# Nanobody changes at a helix and loop surface of NADPH:quinone reductase

The surface covered by the nanobody lay on NADPH:quinone reductase from Bacillales, where helical segments met neighbouring loops. It was largely nonpolar, with proline, valine, leucine, isoleucine and methionine set among aromatic and polar side chains. All structures and outcomes described here were computed, and none was measured.

Target sequence: MKAIVMEEYGDKDVLNYTDIKEPELKANDVLIEIKATSVNPVDWQIRAGYLQQAIPYEFPLIIGWDAAGVVKKVGSDVTKFSVGDEVFSSPDMMRNGTYAEYVAVDVFRK

Starting nanobody: QVQLQESGGGLVQAGGSLRLSCAASGTTGSILIDGWYRQAPGKERELVAGIYYDGRIEYADSVKSRFTISRDNAKNTVYLQMNSLKPEDTAVYYCAALIRDDTLLYYWGQGTQVTVSS

In silico complex, binder last:
């Protein structure tokens, strides 16, 4: 999938538009095809490394944690959502984010 | 449930002062960022001030030297002291907190109106 990926903390120039693997879909996840995302101040705060001692992210990292889109796949334990559902989500910020074509979101923790 | 409760908004003349408060409840998680945002009519929401878990503080350039953020950890409450208020400071002010427990999520208050008359 296409995504905006960072390999290290820093300024805007650490962000690279590239191909990466689609998110791994867990049993409690839905895979959302992202139609829209928002840019929030927390996105650049995490990019700059201001939280790295509290939350050490692994690289490559995709930031952004607001998505509007369509459910593309559902995990094996998901019963409340179906493929084709239109959804909004602010995903768990410990996982790879929404600056991408797809995001995996745990629907039982939200 | 996490709940953020704002207070201290209102109407004030230019040059005046207000103190906003935000009390967080309903969580046992760690607050990593406490912040104040504002949104004026027809404008995008903007960061006003933030305070990090390690005590680092940020201000928007437009409010530096006039606004002061502080936190009372015993009360789980963040404050915004707003001095030398200008009509341009008129907005709805939202408190927000980044809270880590089983997840890492950003929570928002309902907002409080601040109106600065000339």
């Amino acid at each position: 999938m296409k995504a905006i990926v960072m390999e290290e903390y820093g300024d805007k120039d650490v962000l690279n538009y590239t191909d990466i693997k689609e998110p791994e879909l867990k049993a409690n996840d839905v895979l959302i095809e992202i139609k829209a995302t928002s840019v929030n101040p927390v996105d650049w705060q995490i990019r700059a490394g201001y939280l790295q001692q509290a939350i050490p992210y692994e690289f490559p990292l995709i930031i952004g944690w607001d998505a509007a889109g369509v459910v593309k796949k559902v995990g094996s334990d998901v019963t409340k959502f179906s493929v084709g559902d239109e959804v909004f989500s602010s995903p768990d910020m410990m996982r790879n984010g929404t600056y991408a074509e797809y995001v995996a979101v745990d629907v039982f923790r939200k | 449930q996490v709940q953020l409760q704002e207070s201290g908004g209102g109407l004030v003349q230019a040059g005046g002062s207000l103190r906003l408060s935000c009390a967080a409840s309903g969580t046992t998680g760690s607050i990593l960022i406490d912040g104040w945002y504002r949104q004026a009519p027809g404008k995008e929401r903007e960061l006003v001030a933030g305070i990090y878990y390690d005590g680092r503080i940020e201000y928007a350039d437009s409010v530096k030297s006039r606004f002061t953020i502080s936190r009372d950890n015993a009360k789980n409450t963040v404050y915004l002291q707003m001095n030398s208020l200008k009509p341009e400071d008129t907005a709805v002010y939202y408190c927000a907190a980044l809270i880590r427990d089983d997840t890492l999520l950003y929570y928002w208050g309902q907002g409080t109106q601040v109106t600065v008359s000339s």

Numbering ran sequentially along each chain, not by an antibody scheme. At the start, the binder's CDR1 and CDR2 loops covered the target from Trp44 to Ile55, and its framework met target Pro41. CDR3 reached target Val42, Ala54, Ile55, Arg109 and the loop from Asp92 to Met94.

Each round changed the binder and was compared with the parent sequence, the best design up to that point. Changes were carried forward only where stated.

## Round 1: R56Y and L104Y

Binder Arg56 had rested against target Tyr50 and hydrogen-bonded to its backbone. Binder Leu104 had nestled among target Ile55, Met93 and Met94, its backbone bonding to Asp92 and Met93. The predicted outcome for engagement of the target was a large loss. No reliable pose emerged. Tyrosine may have crowded the leucine's site, though neither change was isolated.

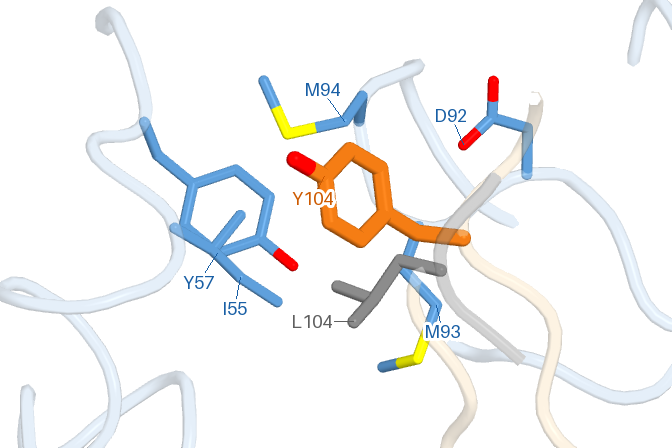
L104Y beside target Ile55, Met93 and Met94, with the old side chain gray, the new one orange and target residues blue. In every panel, a dashed line is a polar contact in that particular model; the text counts only contacts that most of the models share.

## Round 2: L98F and Y106N

In CDR3, Leu98 had touched target Met93, and Tyr106 had touched target Val42. The computed binding verdict was much worse. The binder could not be placed with confidence. Extra bulk at 98, loss of the ring at 106, or both might have spoiled the nonpolar fit.

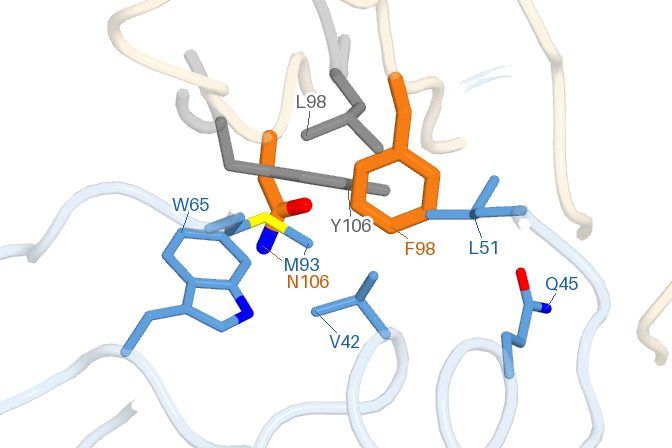
L98F and Y106N with target Val42, Leu51 and Met93.

## Round 3: Y53Q and L104F

Tyr53 in CDR2 had covered target Leu51 and Ala54, while binder Leu104 had lain between target Ile55 and the methionines. The pair appeared strongly detrimental to predicted binding. No dependable pose was found. Glutamine offered less nonpolar surface and phenylalanine needed more room, so either could have been responsible.

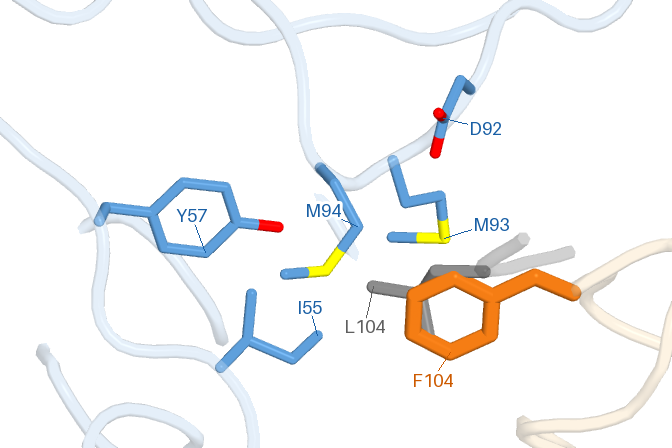
L104F with target Ile55, Tyr57, Met93 and Met94.

## Round 4: Y53I

Binder Tyr53, on target Leu51 and Ala54, was now changed alone. The modelled outcome for engagement was a loss, and the pose was uncertain. Since isoleucine is also hydrophobic, the flat shape of the ring probably mattered.

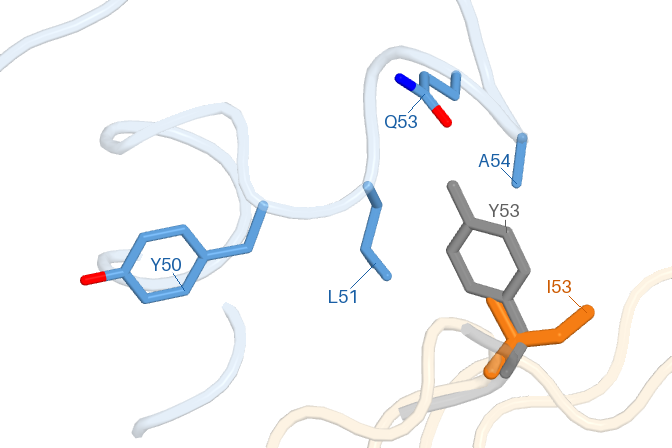
Y53I with target Tyr50, Leu51, Gln53 and Ala54.

## Round 5: L32K and L104I

Leu32 in CDR1 had contacted target Ala54 and Ile55, sharing the latter with binder Leu104. The verdict was that predicted binding worsened. No trustworthy pose showed why. A charge beside nonpolar residues and altered branching at 104 were both plausible causes.

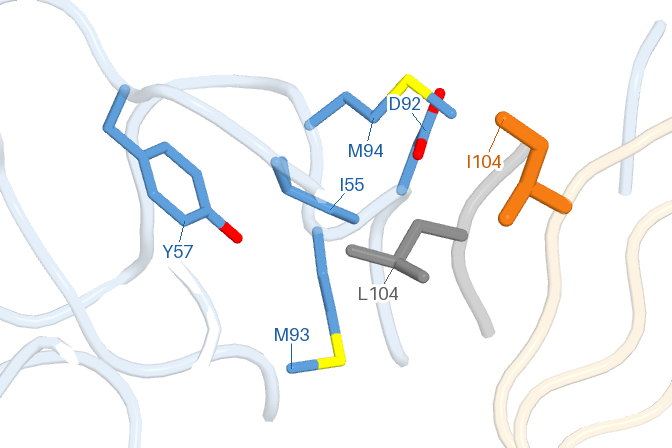
L104I laid onto the parent's pose, with target Ile55, Met93 and Met94.

## Round 6: L98N

Binder Leu98, against target Met93, became an amide of similar size. This appeared highly detrimental to modelled binding, and left no convincing pose. Asparagine may have had to shed water without finding hydrogen-bond partners in those nonpolar surroundings.

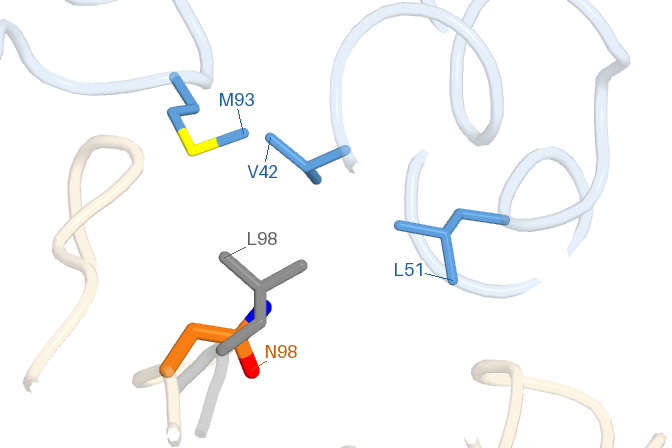
L98N laid onto the parent's pose, with target Val42, Leu51 and Met93.

## Round 7: D102N

Asp102 in CDR3 had only grazed target Asp92 and Met94. The predicted outcome for engagement was essentially no change. Asn102 brushed target Asp92 and Arg109; binder Leu47 gained target Trp44, and binder Tyr52 stopped packing against target Gln45. The charge at this peripheral position seemed unimportant.

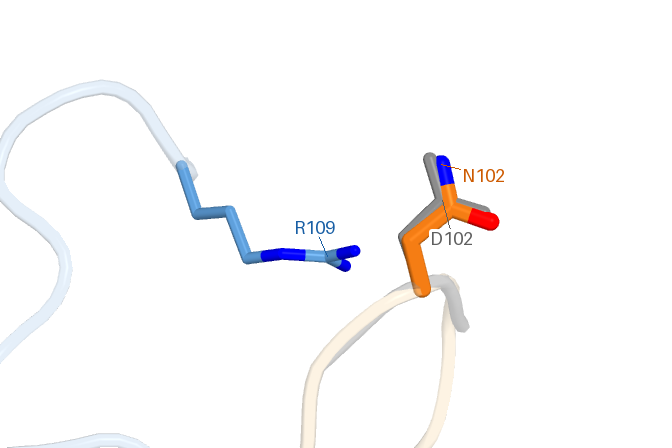
D102N with target Arg109.

## Round 8: L32H

Binder Leu32 had leaned on target Ala54 and Ile55. The computed binding verdict was steady. His32 kept only the contact with target Ile55, suggesting that its ring supplied enough surface to stand in for leucine.

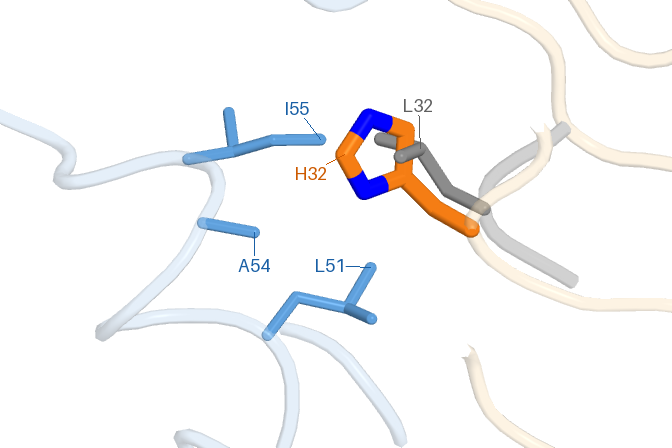
L32H with target Leu51, Ala54 and Ile55.

## Round 9: R56Y and E58Y

In CDR2, Arg56 had held target Tyr50, while Glu58 had touched target Trp44 and hydrogen-bonded to Gln45. The pair appeared inconsequential for predicted binding. Neither tyrosine made lasting contact, and binder Tyr52 lost target Leu51. The old hydrogen bonds therefore seemed dispensable, and L104Y became the likelier cause of the loss in round 1.

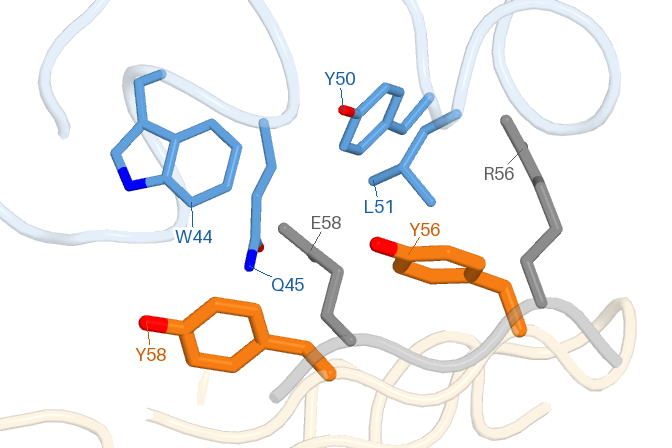
R56Y and E58Y with target Trp44, Gln45, Tyr50 and Leu51.

## Round 10: R56G and L105G

Binder Arg56 had engaged target Tyr50, and Leu105 in CDR3 had skimmed target Ser90, Pro91, Asp92 and Lys110. The predicted outcome for engagement was an improvement, and both changes entered the parent sequence.

Gly56 made no persistent contact, and Gly105 lay just within reach of target Met93. Binder Ile33, Leu98 and Tyr106 gained target Gln45, Val42 and Asn40, respectively. Binder Leu47 lost target Pro41, and binder Tyr52 lost its packing against target Gln45 and Leu51. Removing side chains perhaps let the loops settle differently, but neither glycine could be credited alone.

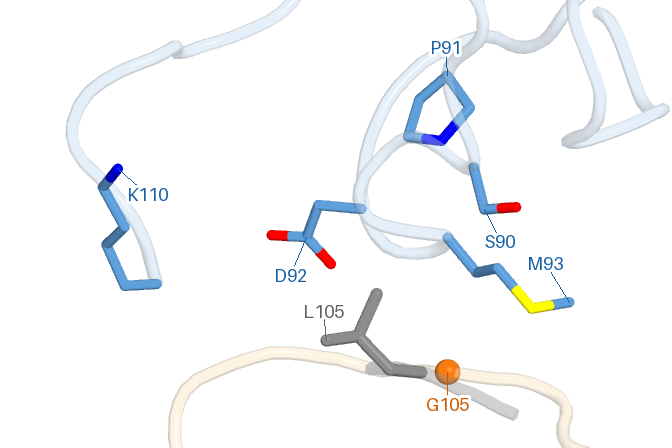
L105G with target Ser90 through Met93 and Lys110.

## Round 11: Y53F

Binder Tyr53, over target Leu51 and Ala54, gave up its hydroxyl. The verdict was that modelled binding held steady. Phe53 kept both contacts and added target Gln53. Together with the isoleucine result, this pointed to the aromatic ring as the useful part.

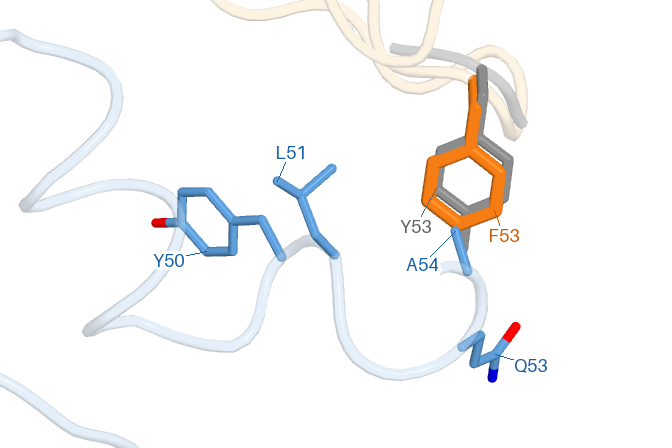
Y53F with target Tyr50, Leu51, Gln53 and Ala54.

## Round 12: T103R and Y106V

In CDR3, Thr103 had met target Asp92 and Arg109, and Tyr106 had spanned target Asn40, Pro41 and Val42. The changes appeared detrimental to predicted binding. Arg103 stayed on target Asp92 and hydrogen-bonded to the backbone of Ser90 and Pro91, while Val106 touched target Val42 and Met93. The new bonds possibly failed to repay the lost ring coverage.

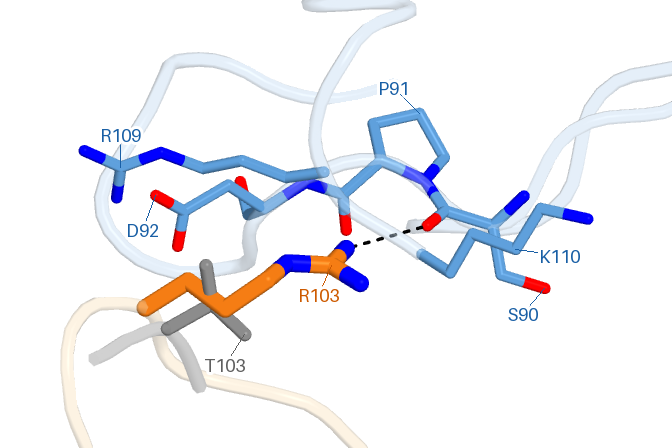
T103R with target Ser90, Pro91, Asp92 and Arg109.

## Round 13: Y52F and L104Q

Tyr52 in CDR2 had hydrogen-bonded to target Gln45 and rested on Tyr50; binder Leu104 had held target Ile55 and the methionine loop. The computed outcome for engagement was a heavy loss, with no reliable pose. The missing hydroxyl, an amide among nonpolar side chains, or both could have explained it.

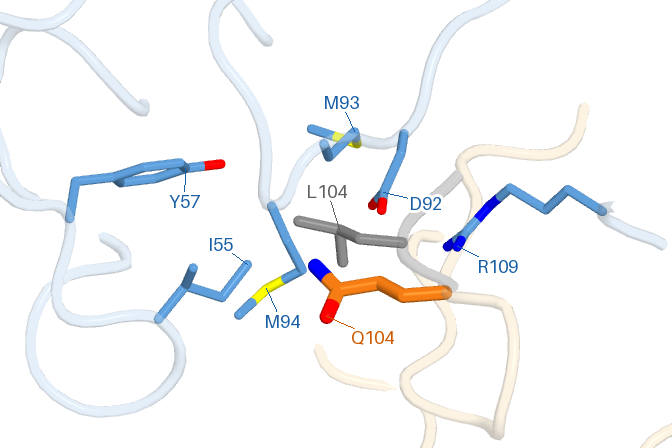
L104Q with target Ile55, Asp92, Met93 and Met94.

## Round 14: L104N and Y106I

Binder Leu104 had sat against target Ile55, Met93 and Met94, and binder Tyr106 across target Asn40 to Val42. The predicted binding verdict was far worse. The binder's placement was unresolved, perhaps because CDR3 had given up hydrophobic surface at both patches together.

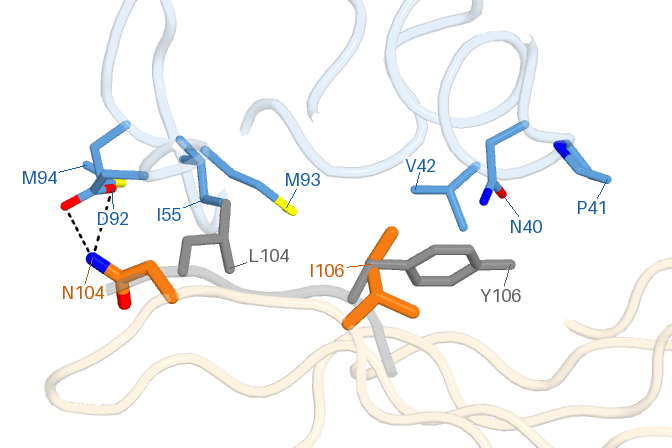
L104N and Y106I with target Asn40, Pro41, Val42, Ile55, Met93 and Met94.

## Round 15: R100Y

Arg100 in CDR3 had hydrogen-bonded to the backbone of target Ala54 and lain against Met94. The change appeared severely detrimental to computed binding. Tyr100 touched target Ile55 and Met94 but lacked that bond. Binder Tyr106 lost target Asn40 and Pro41, and binder Trp108 also left Pro41, although binder Glu58 gained target Trp44. Arginine's bond probably helped position the whole loop.

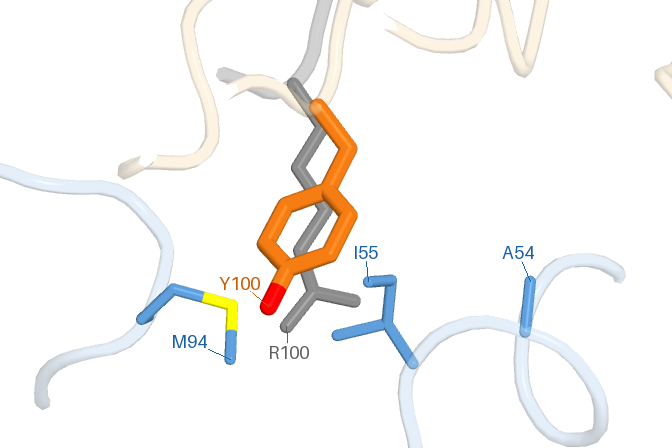
R100Y with target Ala54, Ile55 and Met94.

## Round 16: E58T and G105R

Binder Glu58 had by now only brushed target Trp44 and Tyr50, as binder Gly105 had target Met93. The modelled outcome for engagement was a loss. Thr58 made no stable contact, and Arg105 hydrogen-bonded to the backbone of target Ser90. Binder Tyr52 regained packing against target Gln45, but binder Ile33, Leu98 and Arg100 lost target Gln45, Val42 and Met94, respectively. Since position 58 had tolerated change before, renewed bulk at 105 seemed the likelier cause.

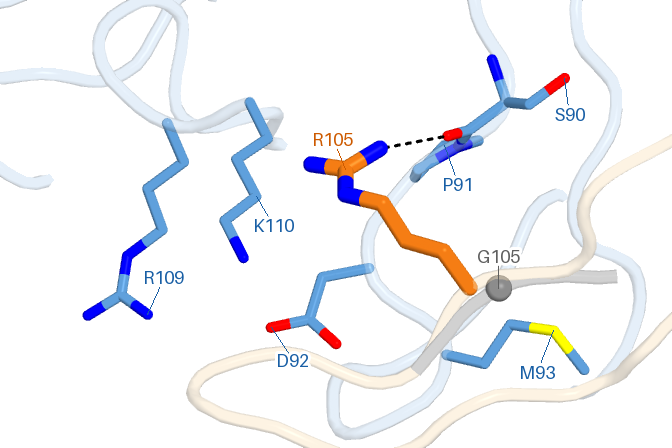
G105R with target Ser90 through Met93, Arg109 and Lys110.

## Round 17: L98T

Binder Leu98 had pressed against target Val42 and Met93. The verdict was that predicted binding improved greatly, and L98T joined the parent sequence.

Thr98 only lightly touched target Val42, Leu51 and Met93. Binder Leu32 gained target Leu51, binder Arg100 traded target Met94 for Ile55, and binder Tyr106 traded target Pro41 for Met93. A shorter side chain may have let its neighbours seat better. Unlike asparagine, threonine is branched near the backbone and retains a methyl group, which could have suited this nonpolar spot.

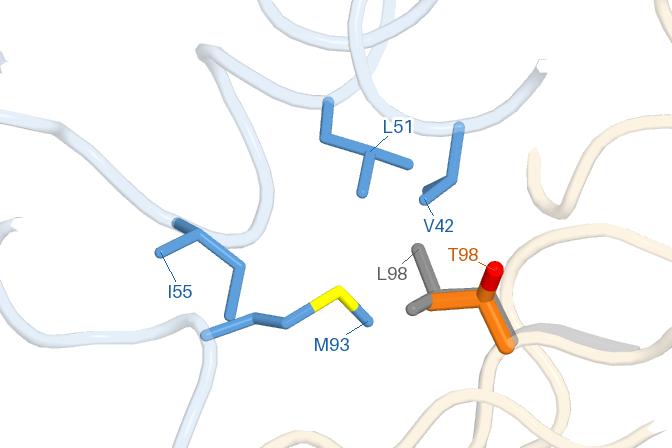
L98T with target Val42, Leu51, Ile55 and Met93.

## Round 18: Y52H and Y106F

Binder Tyr52 had contacted target Gln45 and Tyr50, and binder Tyr106 had covered target Asn40, Val42 and Met93. The pair appeared markedly detrimental to modelled binding. His52 kept only target Tyr50, while Phe106 met target Pro41 and Val42. Binder Thr98 and Thr103 gained hydrogen bonds to target Gln45 and Asp92, but binder Leu32, Tyr53 and Thr103 lost packing against target Ile55, Leu51 and Asp92, respectively. Either change might have shifted the binder.

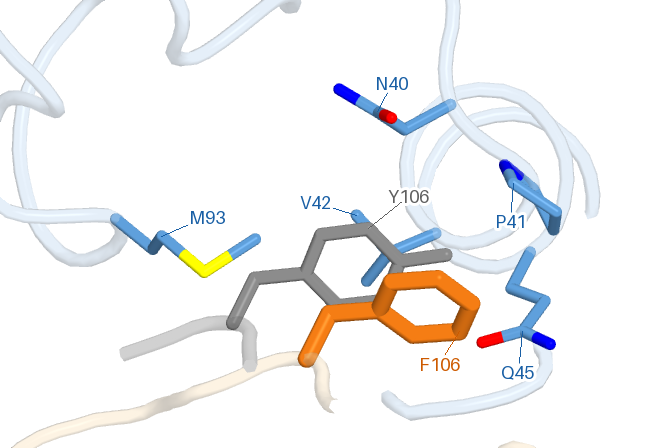
Y106F with target Asn40, Pro41, Val42 and Met93.

## Round 19: T98W

Binder Thr98 had made glancing contact with target Val42, Leu51 and Met93. The predicted outcome for engagement was a large loss, and no credible pose formed. Tryptophan probably overfilled the space, consistent with the phenylalanine variant in round 2.

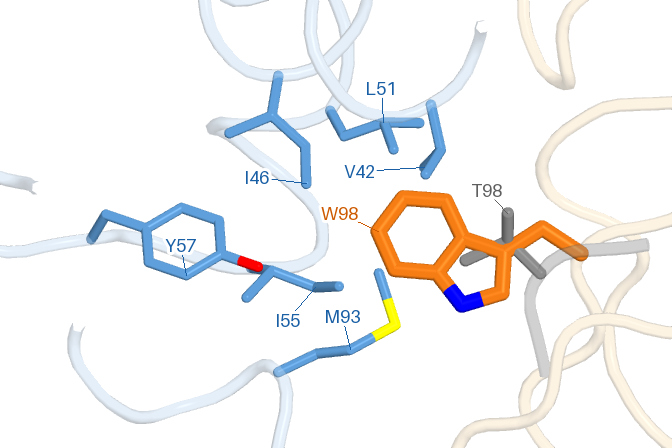
T98W with target Val42, Ile46, Leu51, Ile55 and Met93.

## The resulting design

The best design overall came from round 17 and carried R56G, L98T and L105G. It was predicted to bind far better than the start, with a confidently modelled interface.

Final sequence: QVQLQESGGGLVQAGGSLRLSCAASGTTGSILIDGWYRQAPGKERELVAGIYYDGGIEYADSVKSRFTISRDNAKNTVYLQMNSLKPEDTAVYYCAATIRDDTLGYYWGQGTQVTVSS

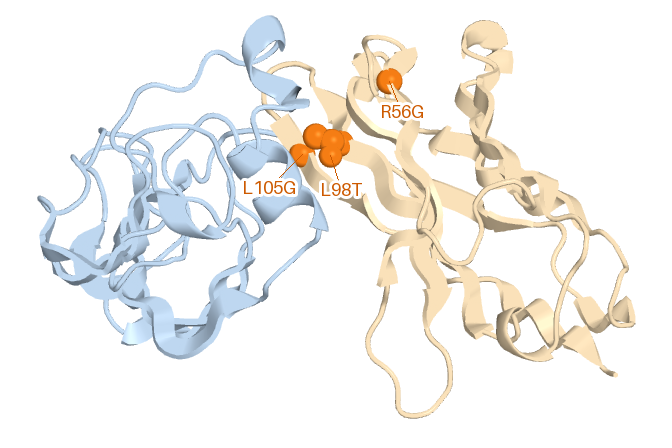
The whole final complex, with the target pale blue, the binder pale orange and the changes R56G, L98T and L105G marked as orange spheres.

## What the predictions favored for this target

The predictions favored a CDR3 that bridged the target's helical surface and its methionine loop. Binder Arg100 supplied a hydrogen bond to the backbone of target Ala54 that tyrosine did not replace. Binder Leu104 lay against target Met93 and Met94 while its backbone bonded to that loop, and binder Thr103 met target Asp92 and Arg109. Binder Tyr106 covered target Asn40, Val42 and Met93.

Along the helical surface, the models preferred an aromatic ring at binder position 53, over target Leu51 and Ala54, and retained binder Tyr52 against target Gln45 and Tyr50. Binder Leu32 and Ile33 added nonpolar cover around target Leu51, with histidine tolerated at 32. Framework Tyr37 and Trp108 met target Pro41, and Tyr37 also hydrogen-bonded to target Gln45. Every replacement at binder positions 52, 104 or 106 fared worse, but always alongside another change, so the case for keeping each remained an inference.

Small residues were favored elsewhere in the binder: threonine at 98 and, as a pair, glycines at 56 and 105. The predictions argued against large rings or amides at 98 and 104, and against exchanging close nonpolar packing for extra hydrogen bonds.